The target is Death on curing protein, the Doc toxin, from Chloroflexota, and the binder is a 92-residue minibinder.

Target sequence: MVSLSPASIVVIPFPFSDLSGTKLRPALVLAETGHDDWLLCQITSNAYIDPAAVRLTNAELSKGSLNTVSFARPMKLFTANIDLITKRVAVLKDETFKNILTAIIESLQENVPK

Starting binder: MLERLKRLIEKYKNYVMSLLNVEEKNASVDTQVYKDSEGMPVLAALALKDPKGRYYMSAIVVEYKDGKITVEVKIFDGYTLKLLKKEFFIEN

Predicted structure:
Amino acid sequence: MVSLSPASIVVIPFPFSDLSGTKLRPALVLAETGHDDWLLCQITSNAYIDPAAVRLTNAELSKGSLNTVSFARPMKLFTANIDLITKRVAVLKDETFKNILTAIIESLQENVPK
Amino acid sequence: MLERLKRLIEKYKNYVMSLLNVEEKNASVDTQVYKDSEGMPVLAALALKDPKGRYYMSAIVVEYKDGKITVEVKIFDGYTLKLLKKEFFIEN
Repeated sequence: MVSLSPASIVVIPFPFSDLSGTKLRPALVLAETGHDDWLLCQITSNAYIDPAAVRLTNAELSKGSLNTVSFARPMKLFTANIDLITKRVAVLKDETFKNILTAIIESLQENVPK
Repeated sequence: MLERLKRLIEKYKNYVMSLLNVEEKNASVDTQVYKDSEGMPVLAALALKDPKGRYYMSAIVVEYKDGKITVEVKIFDGYTLKLLKKEFFIEN
């Protein structure tokens, strides 16, 4: 299996919310959280009305490829154990990764107490 | 190579179904295949419900490296996503 690093796009099995099946979804690796758990950002091919979504094409990658135009959702964060992370498929360019991290940070900063 | 990778994915899908006592006629099986940039099927994800309603997920990763094909099979509890079994195979 691959050694993970931040800015990696990985594919993980993800259950449908009704448990009717599974989907292989890309996700962006953000940070290690300890005990082989990683913080990830959801990537989707469907841009719902999400003003924070960051569009990704192959132009935003330093390695690998995406099969379709995709969107990172900075407010859709989740953790997963490394066992669930099956394959690295791409790596973001540094500038794109920075932009996504900035979007996450700015969203959280709106709620910093006065 | 394409046909060999397809056959290996089917082989290990059937292996996982046998381990979990799941048959397509008696249970739900959903399969998603990931293909690399050359169109080669290198990863399959399964969602399986047995007739008793137990839910499982599985990942089958096929890699070609150094003249060998390797297959990694992981099986997860479908509700908790905890790893239940991990096996590694070398194909001639």

Every structure here is modelled, and every outcome is a computed shift in expected binding that no experiment has checked.

### Leu43Lys with Ala47Gln

This variant makes two mutations on neighboring stretches of one binder strand, Leu43Lys and Ala47Gln, and it ranks worse than the starting design. In that design, Leu43 rests against the target's Val11, Leu24 and Thr86, while Ala47 sits on the target's Gly21 and Thr22. The model does not place the new side chains reliably. A likely problem is lysine's charge among largely nonpolar neighbors, but the pair cannot be separated. The starting design stays the best.

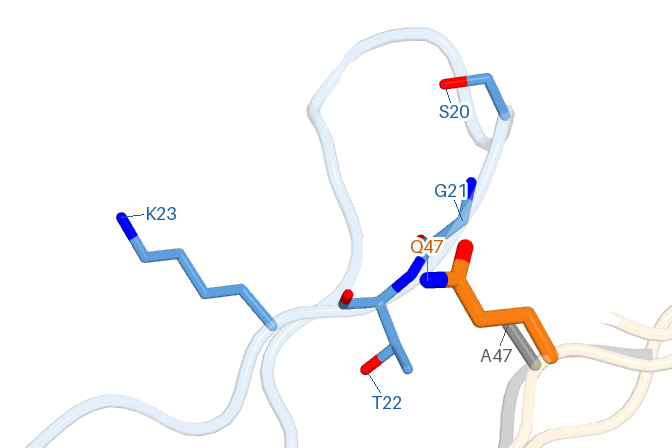
Ala47Gln laid onto the earlier design's pose, with the old side chain gray, the new one orange and the target's Ser20, Gly21, Thr22 and Lys23 blue. The close-ups each come from a single predicted structure, whose polar contacts are dashed; only those that persist from model to model count as bonds in the text.

### Met57Tyr

Here a single mutation, Met57Tyr, is made to the starting design, and the variant ranks worse. Met57 lies on a central binder strand, where its side chain covers the target's Pro13, Phe14 and Pro15. No trustworthy position emerges for the tyrosine. Perhaps a rigid aromatic ring fits this surface less well than methionine's flexible chain. The mutation is dropped.

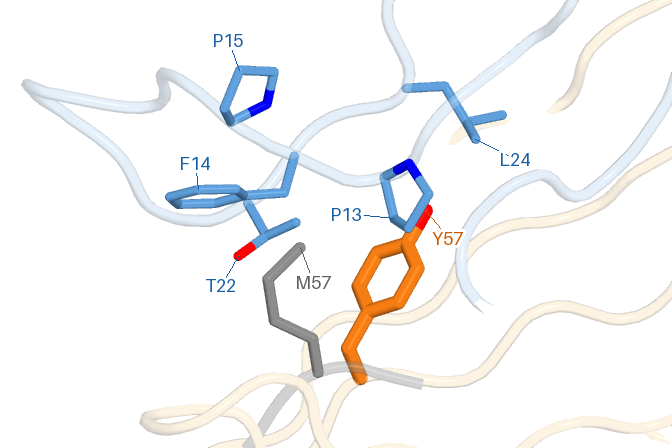
Met57Tyr beside the target's Pro13, Phe14, Pro15, Thr22 and Leu24.

### Ala59Thr

The next variant carries Ala59Thr, two residues along the same strand, and ranks far better than the starting design. The original alanine only grazes the target's Thr86. Threonine reaches both Pro13 and Thr86 of the target, and the binder's Val61 now meets Thr86 as well. The modest extra size probably lets the side chain fill space that alanine leaves open. Thr59 is kept, and this becomes the best design so far.

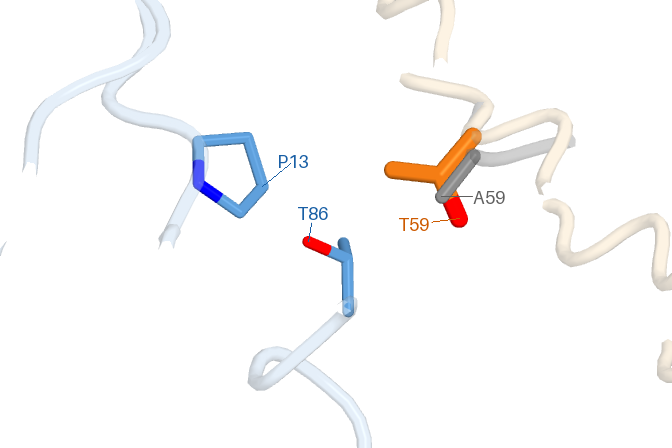
Ala59Thr beside the target's Pro13 and Thr86.

### Lys35Glu

Lys35Glu reverses a charge in a binder loop, and the variant ranks about the same as the best design so far. Residue 35 bonds to the target's Asn67 through its own backbone, and that hydrogen bond survives the mutation. Since the side chain is not what makes this contact, its charge may matter little here. Lys35 stays.

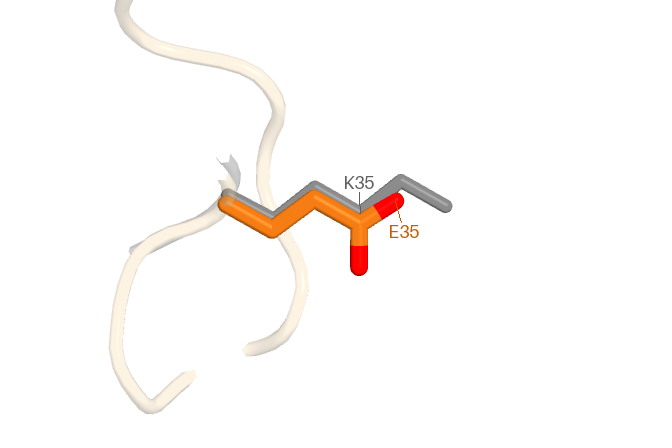
Lys35Glu in the binder loop, with no target residue close enough to be drawn.

### Leu43Glu with Leu83Glu

Two leucines become acidic in this variant, Leu43Glu and Leu83Glu, and it ranks far worse than the best design so far. Leu43 touches the target's Val11, Leu24 and Thr86; Leu83, in a loop, touches the target's Asp83. The modelled pose is too uncertain to show where either glutamate goes. Charge is poorly suited to the nonpolar surroundings of residue 43, and a glutamate near Asp83 would face a like charge. Either mutation, or both, could be responsible. Neither is kept.

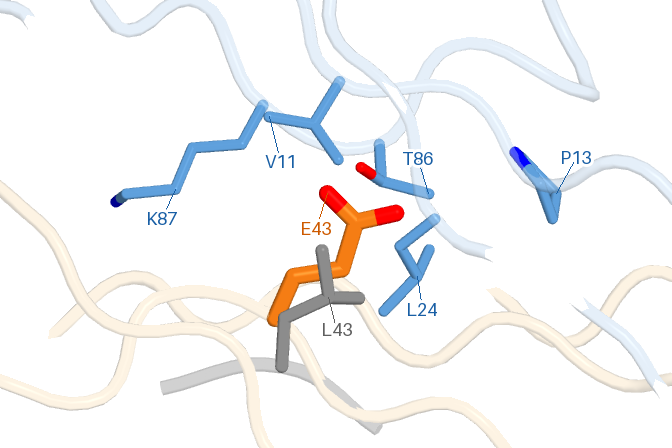
Leu43Glu laid onto the earlier design's pose, beside the target's Val11, Pro13, Leu24, Thr86 and Lys87.

### Ala45Lys with Met57Tyr

Met57Tyr returns, now in the design with Thr59 and joined by Ala45Lys. The variant ranks far worse. Ala45 is a small residue against the target's Leu24, and Met57 covers the target's Pro13 and Pro15. Once again the new side chains have no dependable placement. Met57Tyr also ranks worse alone in the starting design, so it may contribute here, while a long, charged lysine seems a poor partner for Leu24. How much each mutation costs remains open, and the best design is unchanged.

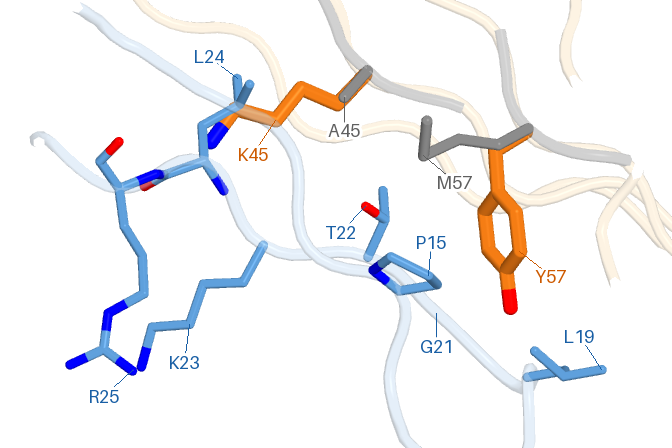
Met57Tyr and Ala45Lys laid onto the earlier design's pose, beside target residues including Pro15, Gly21, Thr22 and Leu24.

### Thr59Arg

This variant replaces the recently gained threonine, Thr59Arg, and ranks far worse than the best design so far. Thr59 touches the target's Pro13 and Thr86. The model gives no firm position for arginine, whose length and positive charge probably suit this compact contact badly. Thr59 remains.

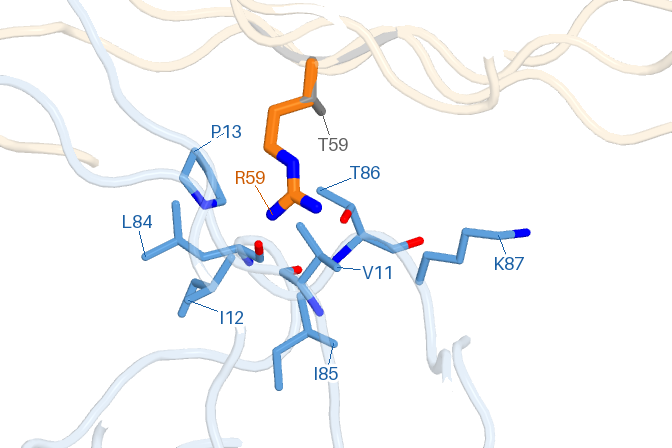
Thr59Arg laid onto the earlier design's pose, beside target residues including Val11, Pro13, Thr86 and Lys87.

### Tyr55His with Tyr79Arg

Two tyrosines are exchanged together, Tyr55His on a strand and Tyr79Arg in a loop, and the variant ranks better than the best design so far. Both tyrosines touch the target's Leu19, and so do the histidine and the arginine that replace them. Elsewhere, Asp30 loses its hydrogen bond to the backbone of the target's Thr22, and Ala47 loses its contact with that residue. These contacts do not explain the gain, nor do they show which mutation brings it. Both are carried forward in the new best design.

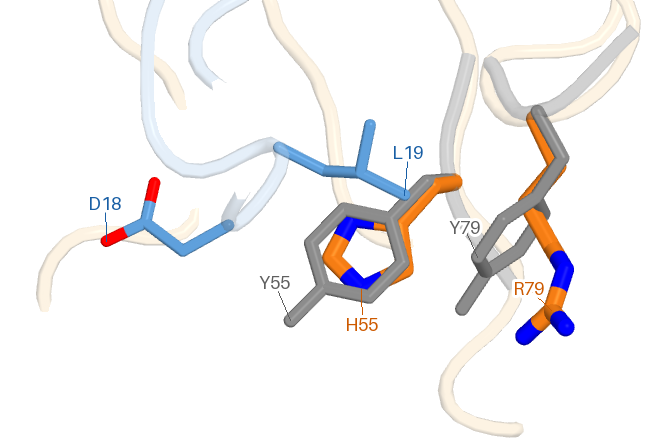
Tyr55His and Tyr79Arg beside the target's Asp18 and Leu19.

### Asp30Thr with Gln32Asn

Asp30Thr and Gln32Asn fall on the binder's first strand, and together they rank about the same as the best design so far. Asp30 touches the target's Gly21; Thr30 instead hydrogen-bonds to the backbone of the target's Ser20. Gln32 contacts Lys23 and Leu24 of the target and bonds to the backbone of Leu24, whereas the shorter Asn32 makes only marginal contact there. The new bond may offset the weaker reach of asparagine. Neither mutation is kept.

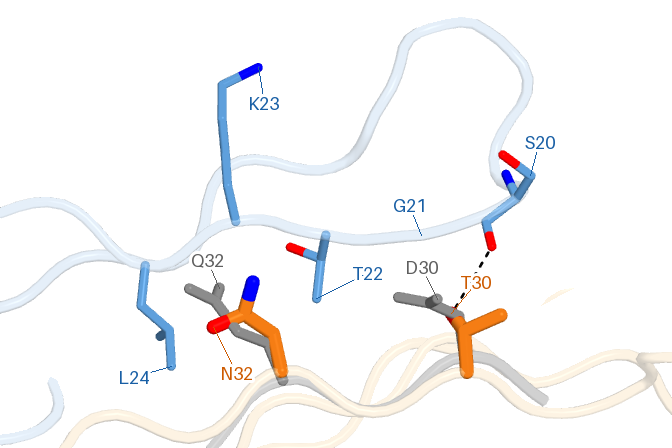
Gln32Asn and Asp30Thr beside the target's Ser20, Gly21, Thr22, Lys23 and Leu24.

### Lys35Glu, tried again

Lys35Glu is repeated in the design that now holds Thr59, His55 and Arg79, and it again ranks about the same. This time the backbone hydrogen bond to the target's Asn67 fades to a marginal contact. The result still fits a position where side-chain charge has little influence. Lys35 is retained.

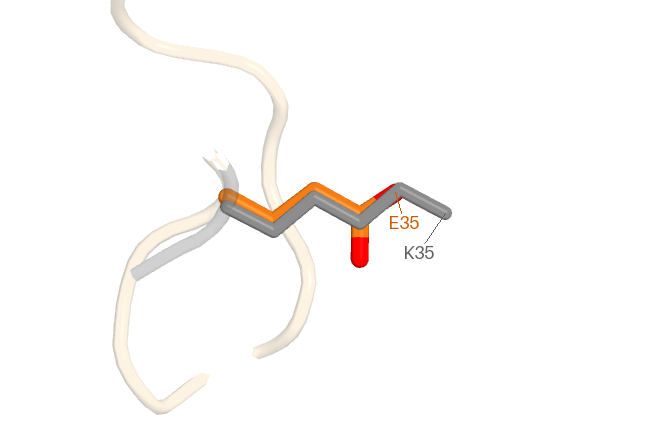
Lys35Glu in the later design, with no target residue close enough to be drawn.

### Ala47Val

Ala47Val adds a little bulk to a strand residue, and the variant ranks far worse than the best design so far. Valine keeps alanine's contact with the target's Gly21 and gains one with Thr22. Meanwhile three other binder residues lose contacts: Met57 with Pro15, Thr59 with Pro13, and Val61 with Thr86. Perhaps the larger side chain crowds this spot and disturbs the neighboring fit. Ala47 stays.

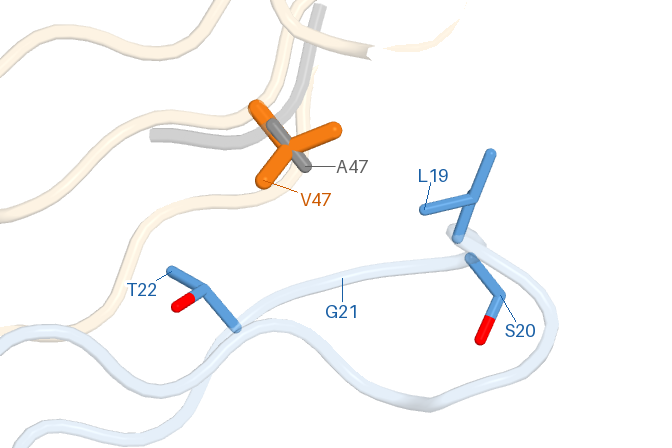
Ala47Val beside the target's Leu19, Ser20, Gly21 and Thr22.

### Val42Tyr with Ala47Thr

This variant combines Val42Tyr with Ala47Thr and ranks far worse than the best design so far. Tyr42 still touches the target's Lys87, as valine does. Thr47 contacts Gly21 and Thr22 and adds a hydrogen bond to the backbone of Thr22. However, Asp30 loses Gly21, and Gln32 loses both its contact and its hydrogen bond with Leu24. Extra size at position 47 may again be costly, although the share of Val42Tyr is unknown. Both mutations are discarded.

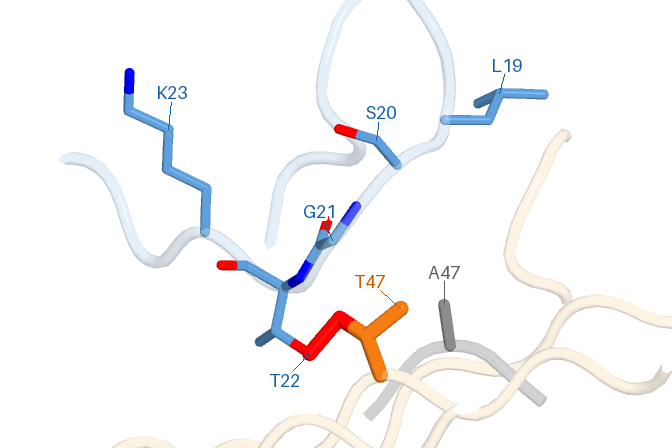
Ala47Thr beside the target's Leu19, Ser20, Gly21, Thr22 and Lys23.

### Lys74Trp

Lys74Trp places a large aromatic residue on the binder's fourth strand, and the variant ranks far worse than the best design so far. Lys74 hydrogen-bonds to the backbone of the target's Asp83. Tryptophan cannot be placed with confidence, and its bulk is probably hard to fit at this position. Lys74 is kept for now.

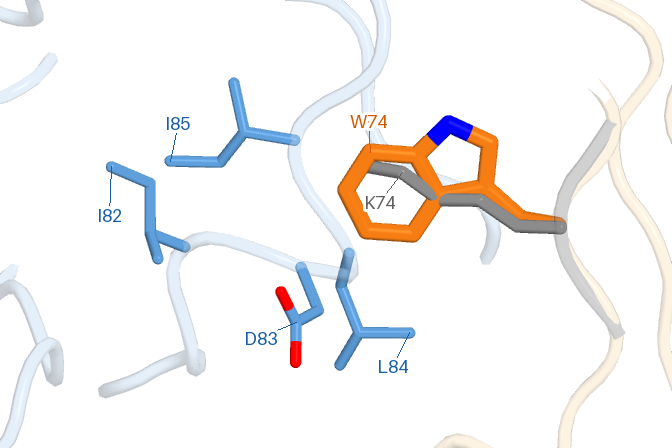
Lys74Trp laid onto the earlier design's pose, beside the target's Ile82, Asp83, Leu84 and Ile85.

### Lys74Gly

At the same position, Lys74Gly removes the side chain altogether, and the variant ranks better than the best design so far. The hydrogen bond to Asp83 disappears, and glycine makes no lasting contact with the target. On the first strand, Asp30 shifts from Gly21 to Lys23 and bonds to the backbone of Leu24. The backbone bond to the target's Asn67 passes from Lys35 to Val33. The opposite charges of Asp30 and Lys23 may help, but the contacts do not settle the cause. Gly74 joins the best design.

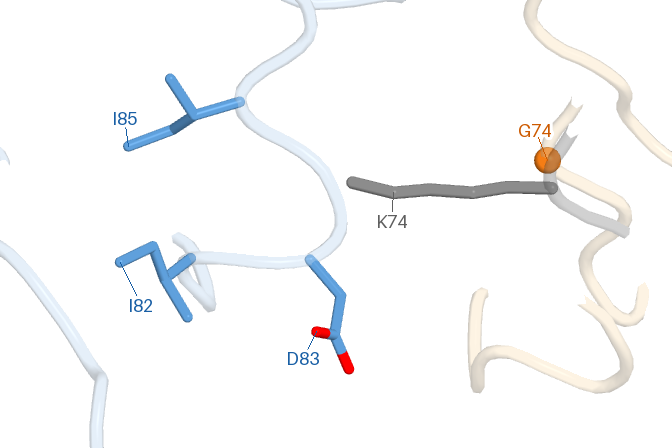
Lys74Gly beside the target's Ile82, Asp83 and Ile85.

### Met57Phe

Met57Phe tests a second aromatic residue at this strand position, and the variant ranks far worse than the best design so far. Phenylalanine touches the target's Pro13, Thr22, Lys23 and Leu24, but gives up Pro15. Asp30 and Ser37 lose hydrogen bonds to the backbones of Leu24 and Val89, and Gln32 loses Leu24. More contacts for one residue therefore do not mean a better rank; a stiff ring may force its surroundings to adjust. Met57 remains.

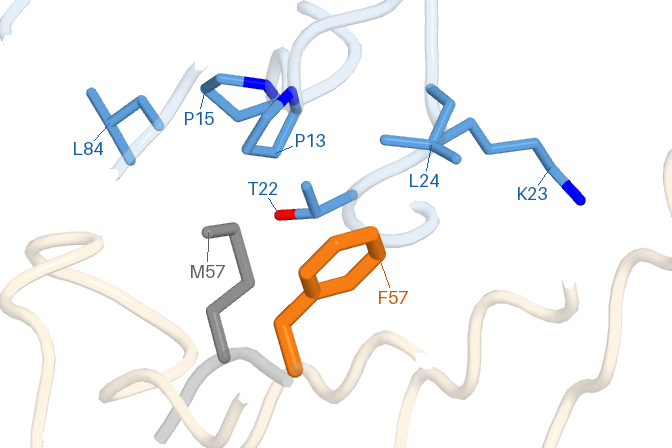
Met57Phe beside the target's Pro13, Pro15, Thr22, Lys23, Leu24 and Leu84.

### Lys6Glu with Tyr64His

Lys6Glu, on the first helix, and Tyr64His, on the third strand, alter residues without lasting target contact, yet the variant ranks far worse than the best design so far. Asp30 returns from Lys23 and Leu24 to Gly21 and Thr22, and Val33 loses its backbone bond to Asn67. These shifts do not show why the drop is so large, or which mutation causes it. Neither is kept.

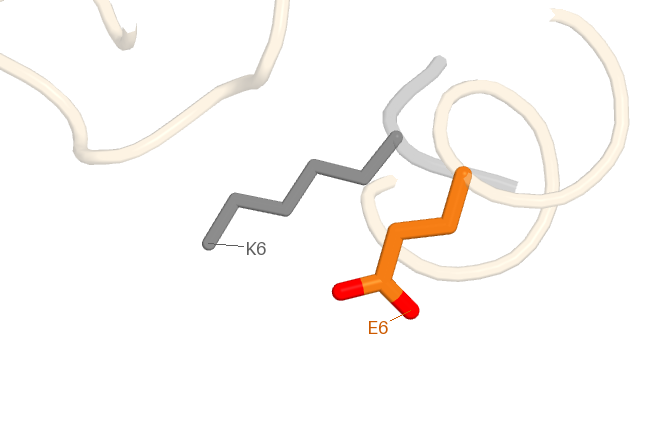
Lys6Glu on the binder's first helix, with no target residue close enough to be drawn.

### Glu63Arg

Glu63Arg reverses a charge on the third strand, and the variant ranks worse than the best design so far. Glu63 forms a salt bridge with the target's Lys87, which arginine, also positive, cannot do. The binder's Asp36 picks up a salt bridge with Lys87 instead, but Ser37 loses its hydrogen bond to Val89 and Tyr34 leaves Asn67. The substitute pairing apparently does not make up for the change. Glu63 stays.

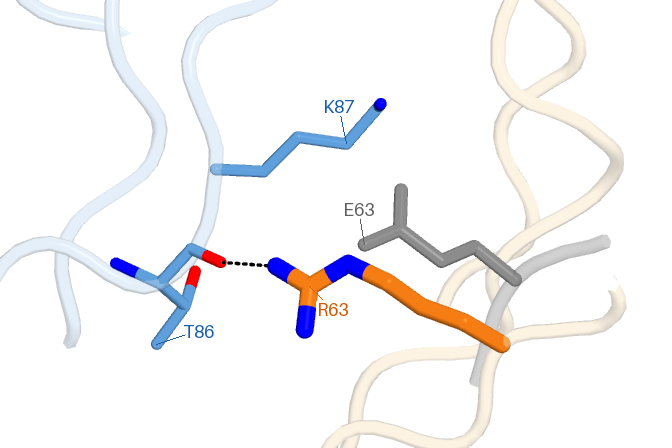
Glu63Arg beside the target's Thr86 and Lys87.

### Ser37Leu

Ser37Leu exchanges a small polar loop residue for a larger nonpolar one, and the variant ranks about the same as the best design so far. Serine hydrogen-bonds to the backbone of the target's Val89. Leucine gives that up but touches Gly64 and Val89, so nonpolar contact may roughly balance the lost bond. Ser37 is retained.

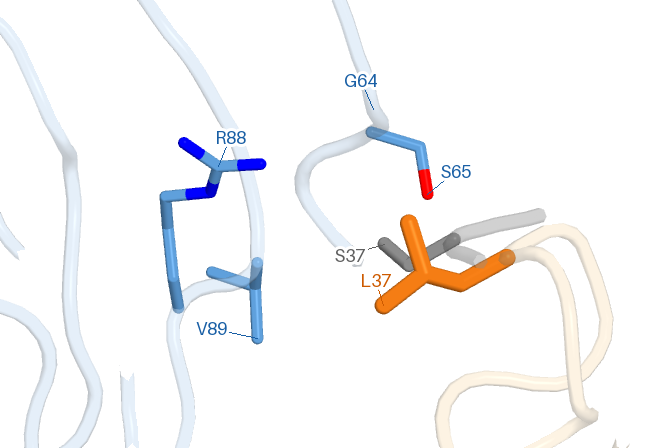
Ser37Leu beside the target's Gly64, Ser65, Arg88 and Val89.

### The final design

The overall best is the design completed by Lys74Gly. It carries Tyr55His, Ala59Thr, Lys74Gly and Tyr79Arg, and ranks far better than the starting design.

Final binder: MLERLKRLIEKYKNYVMSLLNVEEKNASVDTQVYKDSEGMPVLAALALKDPKGRHYMSTIVVEYKDGKITVEVGIFDGRTLKLLKKEFFIEN

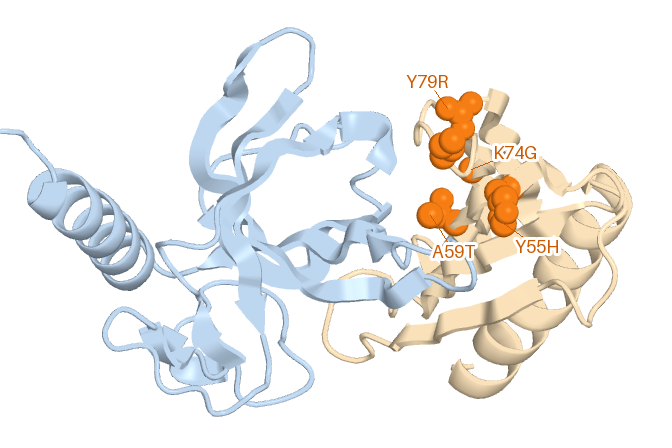
The whole final complex, with the target pale blue, the binder pale orange and the side chains that differ from the start shown as orange spheres.

### What this target wants from a binder

The predictions favor a snug, mostly nonpolar center bordered by selected polar contacts. Position 57 favors methionine against the target's Pro13 and Pro15; both aromatic replacements rank lower. Position 59 favors threonine over the smaller alanine and the long, charged arginine. Position 47 favors alanine beside Gly21 and Thr22: valine alone ranks far worse, and the larger residues tested in pairs also fall short.

Leucine at 43 and alanine at 45 suit the area around Val11 and Leu24. Charged replacements there rank lower, but always alongside another mutation, so the evidence is less direct. At the edge, an acidic residue at 63 matches the target's Lys87. Position 74 favors glycine over lysine and, by a wide margin, over tryptophan.

Histidine at 55 and arginine at 79 are favored only as a pair near Leu19. Positions 35 and 37 tolerate the changes tried, as do 30 and 32 when changed together. Phe76 and Leu81 also touch the target, around Leu84, but are never varied, so their needs remain untested.

The predictions advise against charge in the nonpolar center, added bulk at 47, aromatic rings at 57 and judging a mutation by its new contacts alone. They also urge care away from the interface, where the paired changes at 6 and 64 rank far worse for reasons the contacts leave unclear.